Editing a minibinder against a DUF1902 protein

The starting design is an 85-residue minibinder that lays a four-stranded sheet against a DUF1902 domain-containing protein from Comamonadaceae. Every structure and outcome described here is computed, and none comes from measurement.

Target sequence: MVNVIRPNFNRTPPFVAEVVFDAESGMWVASCDALCVATEAPSYEAVISRFWEVAPEIAAANGISFDENSRVEFRHIEDANTRKAL

Starting design: GSEEEFERYKEKGKLEGFSRLFETNNGQRVLIFLSGDNVRILIKPSNKFLRIPLSEVKSLEEAFEKGRERYLEEYKNAKIIRYLQ

Structure prediction before any mutation:
């Protein structure tokens, strides 16, 4: 043991998925640039679920390691109009 | 061929999720993805969306090619500087 005991937090940073509402189509879009994955659904909750359904197959097709133990940060910037769509 | 595979995936609803990403000299990141009956184009950071009917393409490669062309019609002076996998 060195001079100071440091906890080893050996965790891969989460993938970041952006969530955007397209008012023209009425669809929510979730995209993750690192996985080359994008999908859409009629509600915020639905697009999160759909993302988990499609991302493993697409990541595998792109040769990127991704599974049920991977972590994803879903980033959604909200304003008053976006809040109403939720 | 890939065209037969594309049609098979299309009929099975398995095209969803495939995407390509590129960057342009005007600071945009452009995401082209397949969903429903459309090739969708999301332009970041503005979050503007464009689309073309999936019926206009016969392969994944053509979908991304046509999506790129649709983007360039909207941003005629843009140049693609990097493709991101």
């Amino acid at each position: 043991m060195v001079n100071v005991i440091r906890p080893n937090f050996n965790r891969t940073p989460p993938f970041v998925a952006e969530v955007v509402f397209d008012a023209e189509s009425g669809m929510w879009v979730a995209s993750c640039d690192a996985l080359c994955v994008a999908t859409e659904a009629p509600s915020y909750e639905a697009v999160i679920s759909r993302f988990w359904e499609v991302a493993p197959e697409i990541a595998a097709a792109n040769g990127i390691s991704f599974d049920e133990n991977s972590r994803v940060e879903f980033r959604h910037i909200e304003d008053a109009n976006t809040r109403k769509a939720l | 061929g890939s065209e037969e595979e594309f049609e098979r995936y299309k009929e099975k609803g398995k095209l969803e999720g495939f995407s390509r990403l590129f960057e342009t000299n005007n600071g945009q990141r452009v995401l082209i993805f397949l969903s429903g009956d459309n090739v969708r184009i999301l332009i970041k950071p503005s979050n503007k969306f464009l689309r073309i009917p999936l019926s206009e393409v016969k392969s994944l490669e053509e979908a991304f090619e046509k999506g790129r062309e649709r983007y360039l019609e909207e941003y005629k002076n843009a140049k693609i500087i990097r493709y991101l996998q």

The binder's first strand runs alongside the target's Cys36–Glu40 strand, with a backbone hydrogen bond from binder Gly17 to target Ala38. Binder Phe18 leans on a target helix, while binder Leu31, Phe33 and Phe49 cover a nonpolar patch of target Val20, Val29 and Ala38. Around it, binder Arg29, Arg40, Lys44 and Arg51 pair with acidic side chains. Each design is made from, and compared with, the best so far, called the baseline.

1. The Glu16Ala+Phe18Leu variant is predicted to bind about as well as the baseline. Alanine gives up the binder loop's hydrogen bond to target Thr39 and salt bridge to Arg50, while leucine keeps target Ile58 but leaves Ala61. The separate effects cannot be read from this pair, and neither edit is kept.

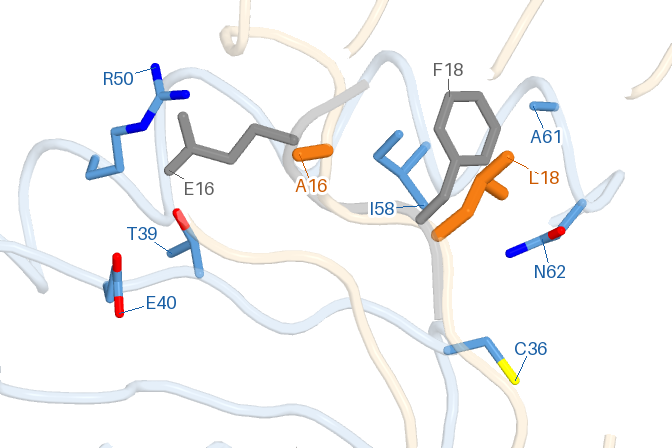
Glu16Ala+Phe18Leu, with old side chains gray, new ones orange, and target residues including Thr39, Arg50 and Ile58 blue. Each close-up shows one of several predicted models, with close polar atoms joined by dashes; the text counts only contacts that most of the models share.

2. Gln85Asn has a favorable predicted effect on binding. At the binder's C-terminus, glutamine only grazes target Asp33 and Cys36, whereas asparagine settles against Cys36. The shorter amide seems to fit this spot better, and the design becomes the baseline.

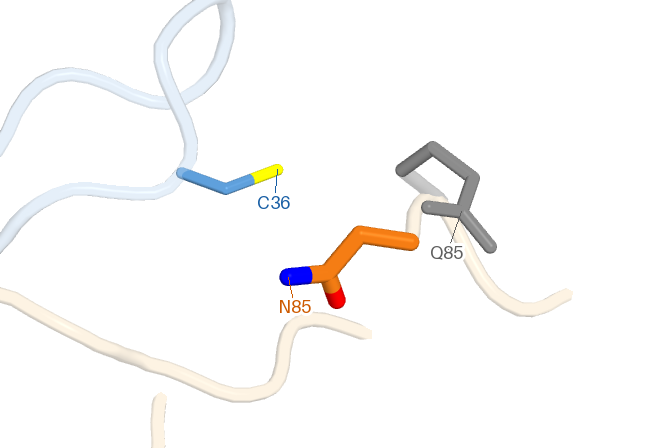
Gln85Asn beside target Cys36.

3. If the binder acquires Glu16Tyr, the complex is expected to be less stable. The ring lies against target Glu57, but the links to target Thr39 and Arg50 disappear. That is apparently a poor trade for a well-matched carboxylate, so Glu16 stays.

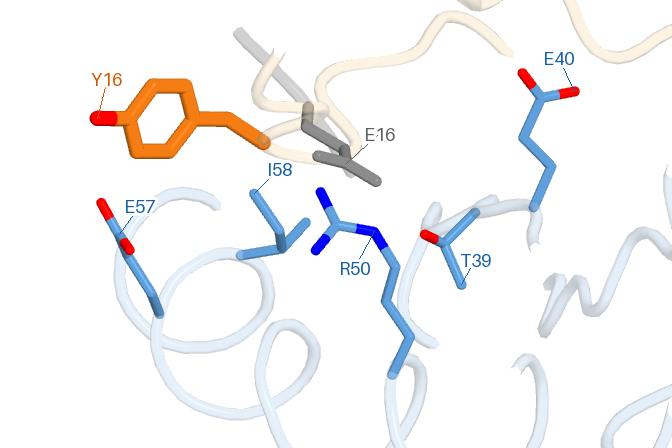
Glu16Tyr with target Thr39, Arg50 and Glu57.

4. Predicted affinity after Lys44Asn stands far below that of the baseline. From the binder's third strand, lysine forms salt bridges with target Glu18 and Asp33 and a hydrogen bond with Ser31. Asparagine holds no lasting contact, probably because it lacks both reach and charge. Lys44 stays.

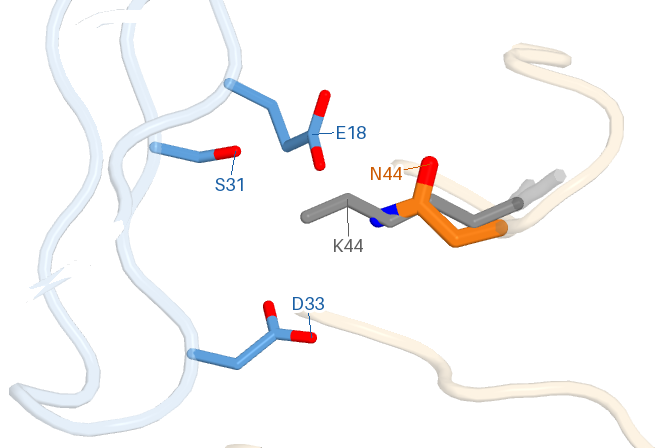
Lys44Asn with target Glu18, Ser31 and Asp33.

5. Compared with the baseline, the binder carrying Phe18Leu shows a gain in computed affinity. Leucine still meets Ile58 on the target helix and lets go of Ala61, so the contacts alone do not explain the gain. The result suggests that Glu16Ala masked a benefit in design 1, although binder residue 85 also differed there. Leu18 is carried forward.

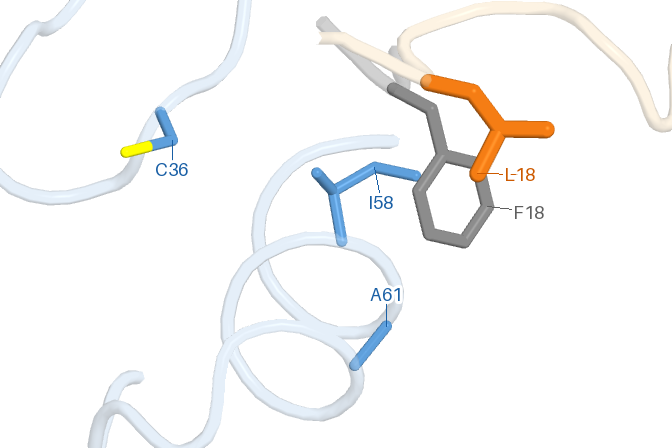
Phe18Leu near target Ile58 and Ala61.

6. The Asn85Trp variant is predicted to be a weaker binder. In the current baseline, binder Asn85 rests on target Cys36 and also hydrogen-bonds to Asn62. Tryptophan loses that bond and only brushes Cys36, which suggests that its large ring cannot settle here. The edit is dropped.

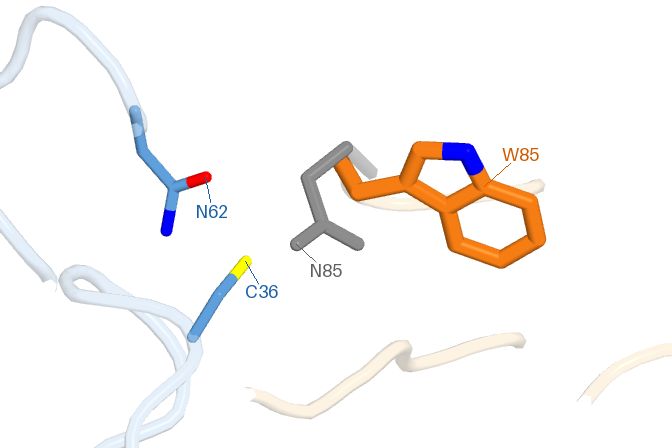
Asn85Trp with target Cys36 and Asn62.

7. The computed effect of Ser46Leu on binding is roughly null. This binder loop serine scarcely reaches target Asp79, and leucine finds no steady partner. A nonpolar side chain presumably offers little without a surface to cover, and the baseline is unchanged.

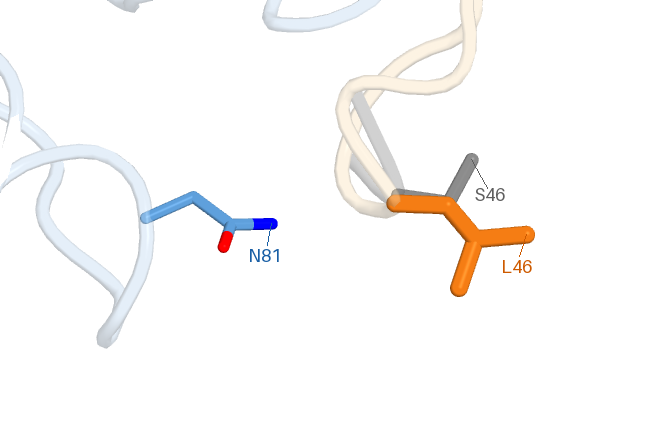
Ser46Leu near target Asn81.

8. With Gly17Lys+Asn85Gln, the complex is expected to be much less stable. Lysine reaches target Glu57 and Ile58, but binder Leu18 loses Ile58, binder Phe33 loses target Val29, and glutamine lacks the bond to target Asn62. A side chain at position 17 may crowd the closely paired strands, though undoing Gln85Asn could share the blame. Neither edit is kept.

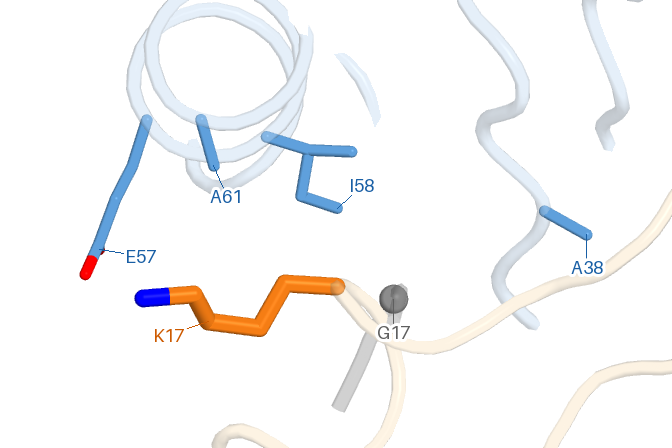
Gly17Lys with target Ala38, Glu57 and Ile58.

9. Modelled affinity after Leu21Ala is about level with the baseline. Trimming this first-strand side chain removes its packing against target Asp33 and Cys36, while binder Ser19 gains hydrogen bonds to the target's Cys36–Val37 backbone. These changes may offset each other. Leu21 remains.

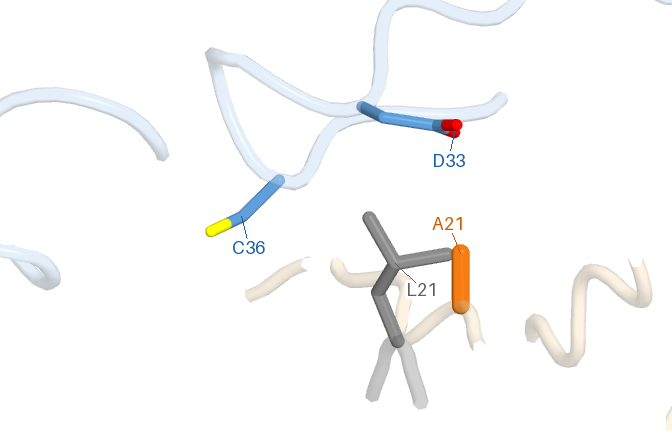
Leu21Ala beside target Asp33 and Cys36.

10. The binder carrying Ser19Leu shows a predicted loss of affinity. Serine, in the first strand, hydrogen-bonds to the backbone of target Cys36, whereas leucine makes no lasting contact. New backbone bonds form nearby, but binder Leu18, Leu21 and Leu31 all lose packing, as though the larger side chain shifts the sheet. The edit is dropped.

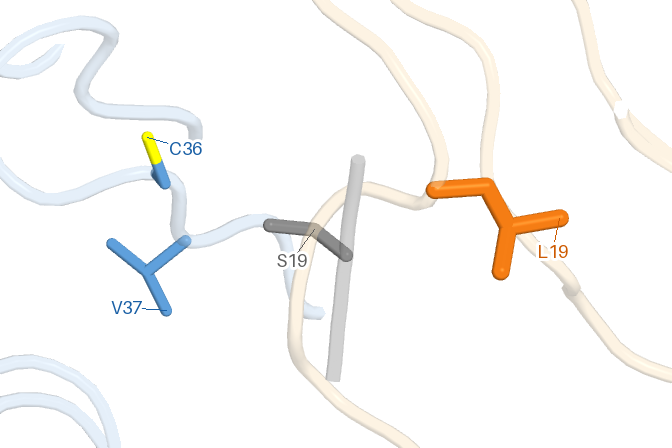
Ser19Leu with target Cys36 and Val37.

11. The Leu21His+Leu31Tyr variant is predicted to bind far more weakly. Histidine keeps target Cys36 but leaves Asp33, and tyrosine, on the second strand, extends from target Ala38 to Ser31 and hydrogen-bonds to Asp33. Elsewhere, the bonds to target Thr39 and Asn62 vanish. Two rings may crowd the charged surroundings of Asp33, but neither edit can be singled out. Both are dropped.

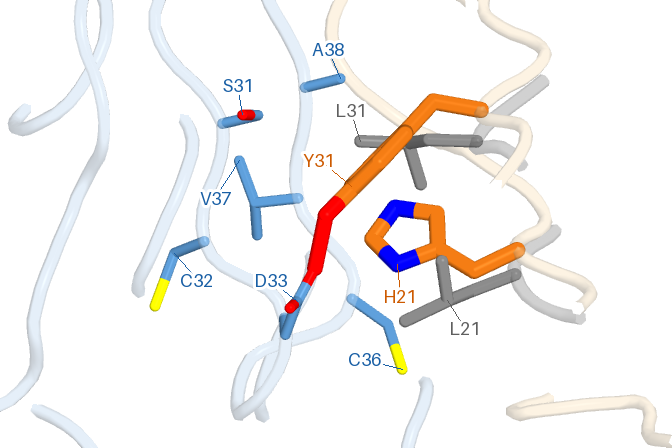
Leu21His+Leu31Tyr with target Ser31, Asp33, Cys36 and Ala38.

12. Asn47Ile+Asn85Ile has an unfavorable computed effect on binding. On the binder's fourth strand, Ile47 keeps target Val20 and adds Ile77. Binder Ile85 touches target Cys36 and Asn62, but its side chain cannot hydrogen-bond, and binder Glu16 loses its bond to target Thr39. The added nonpolar contact seems not to repay the losses, and the baseline stands.

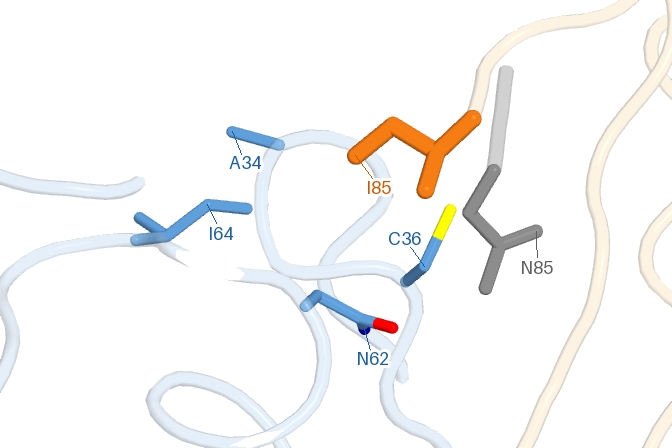
Asn85Ile with target Cys36, Asn62 and Ile64.

13. If the binder takes on Glu16Gln+Arg51Tyr, the modelled complex is less stable. Glutamine touches target Thr39 without the hydrogen bond. On the fourth strand, tyrosine bonds to target Asp22, replacing an arginine that only skims Glu24. Each edit removes a charge near an opposite one on the target, so either could be responsible. Neither is kept.

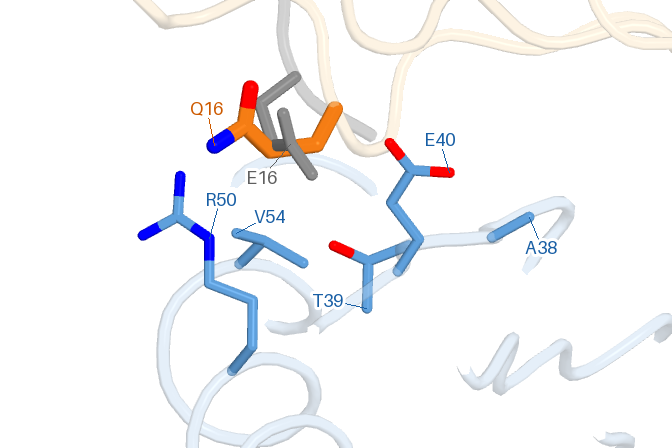
Glu16Gln near target Thr39 and Arg50.

14. Predicted affinity after Glu16Arg+Leu31Phe stands about level with the baseline. Arginine abandons target Thr39, while phenylalanine spreads from target Ala38 across Ser31–Asp33, Cys36 and Val37. A gain may be cancelling a loss, and in any case a ring at binder position 31 appears tolerable in this pairing. The baseline is unchanged.

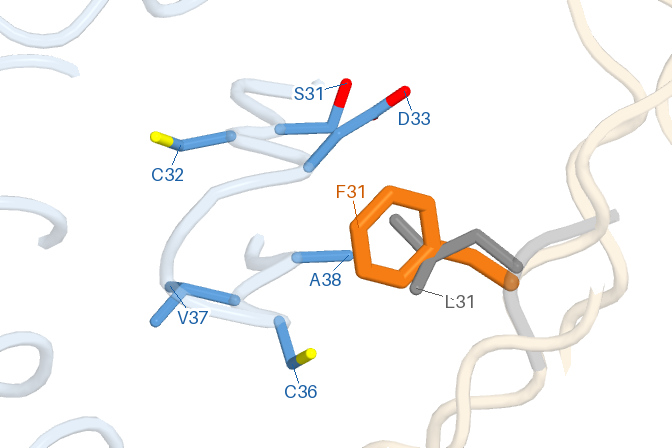
Leu31Phe with target Ser31, Asp33, Cys36 and Ala38.

15. Compared with the baseline, the binder carrying Ser19Val shows essentially no change in computed affinity. Valine exchanges serine's hydrogen bond for packing along target Cys36, Val37 and Ala38. Set beside Ser19Leu, this suggests that compact size matters more here than polarity. Ser19 remains.

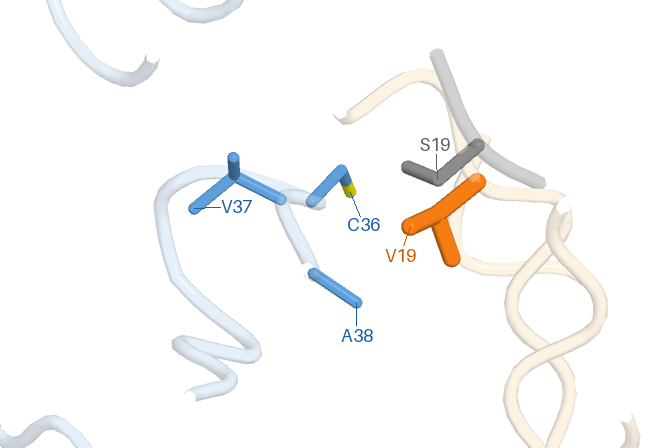
Ser19Val alongside target Cys36, Val37 and Ala38.

16. The Glu16Asp variant is predicted to bind much like the baseline. Aspartate preserves the hydrogen bond to target Thr39 and makes a salt bridge with Arg50. Either acid seems to suit this loop position, and Glu16 is retained.

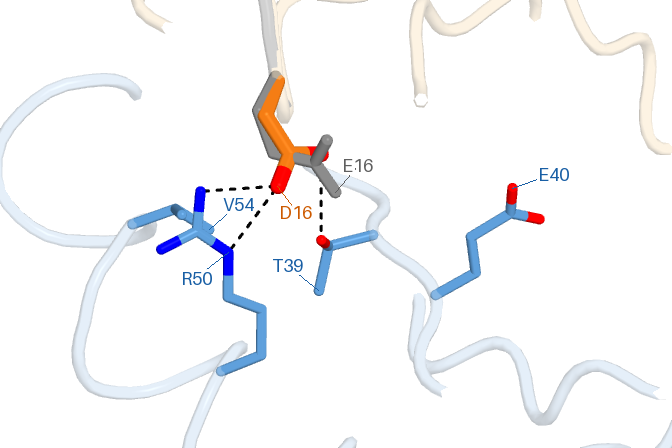
Glu16Asp with target Thr39 and Arg50.

17. The predicted effect of Asn47Gln+Phe49Leu on binding is favorable. Both sit on the binder's fourth strand. The longer glutamine keeps target Val20, reaches Ile77 and hydrogen-bonds to Glu18, while leucine releases Val20 but still covers target Asp22 and Val29. The smaller residue may make room for its neighbor, though neither edit is tested alone. Both are carried forward.

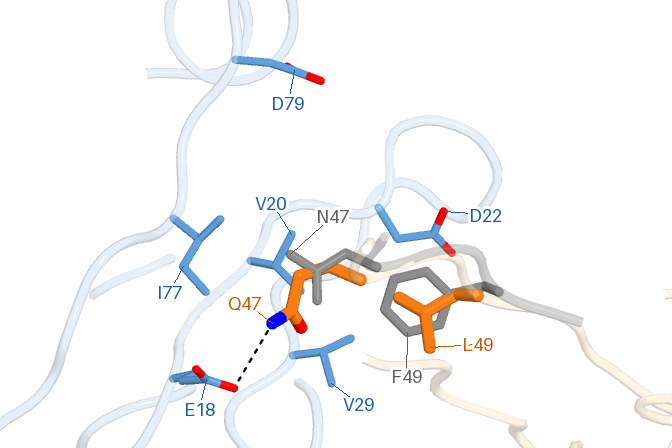
Asn47Gln+Phe49Leu with target Glu18, Val20, Asp22, Val29 and Ile77.

18. With Phe33Glu, the complex is expected to be far less stable. From the second strand, phenylalanine covers target Val29, Ala38 and Thr39. Glutamate keeps only Ala38, bonding to its backbone, and binder Ser35 loses its packing against target Glu40. Putting a charge on a nonpolar patch beside an acidic residue is the likely cost. Phe33 stays.

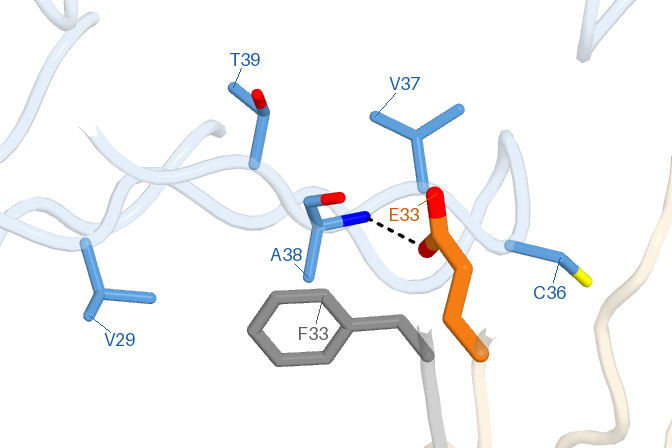
Phe33Glu with target Val29, Ala38 and Thr39.

The best design overall is design 17, which carries Phe18Leu+Asn47Gln+Phe49Leu+Gln85Asn. It is predicted to bind far better than the starting design, and its interface is modelled with confidence.

Final design: GSEEEFERYKEKGKLEGLSRLFETNNGQRVLIFLSGDNVRILIKPSQKLLRIPLSEVKSLEEAFEKGRERYLEEYKNAKIIRYLN

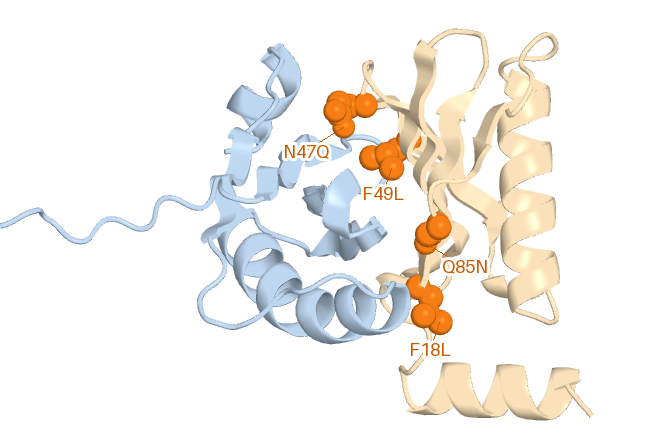
The whole final complex, with the target pale blue, the binder pale orange, and side chains that differ from the start as orange spheres.

The predictions favor a binder sheet with a nonpolar center and a rim that answers the target's acids. The clearest anchors are binder Phe33, over target Val29 and Ala38, and binder Lys44, long and positive between target Glu18 and Asp33. Binder Arg29 and Arg40 also form salt bridges, although no edit tests them.

Around these anchors, the predictions favor modest side chains: leucine at binder position 18 against target Ile58, asparagine at 85 by target Cys36 and Asn62, and glutamine at 47 together with leucine at 49 over the target's sheet. An acid suits binder position 16 and a compact residue suits 19, while alanine at 21 and leucine at 46 make little difference.

The changes to avoid are a negative charge at binder position 33, a short neutral residue at 44, and bulky replacements such as tyrosine at 16, leucine at 19 or tryptophan at 85. Keeping Gly17 and avoiding Leu21His+Leu31Tyr also look prudent, though that evidence comes only from paired edits.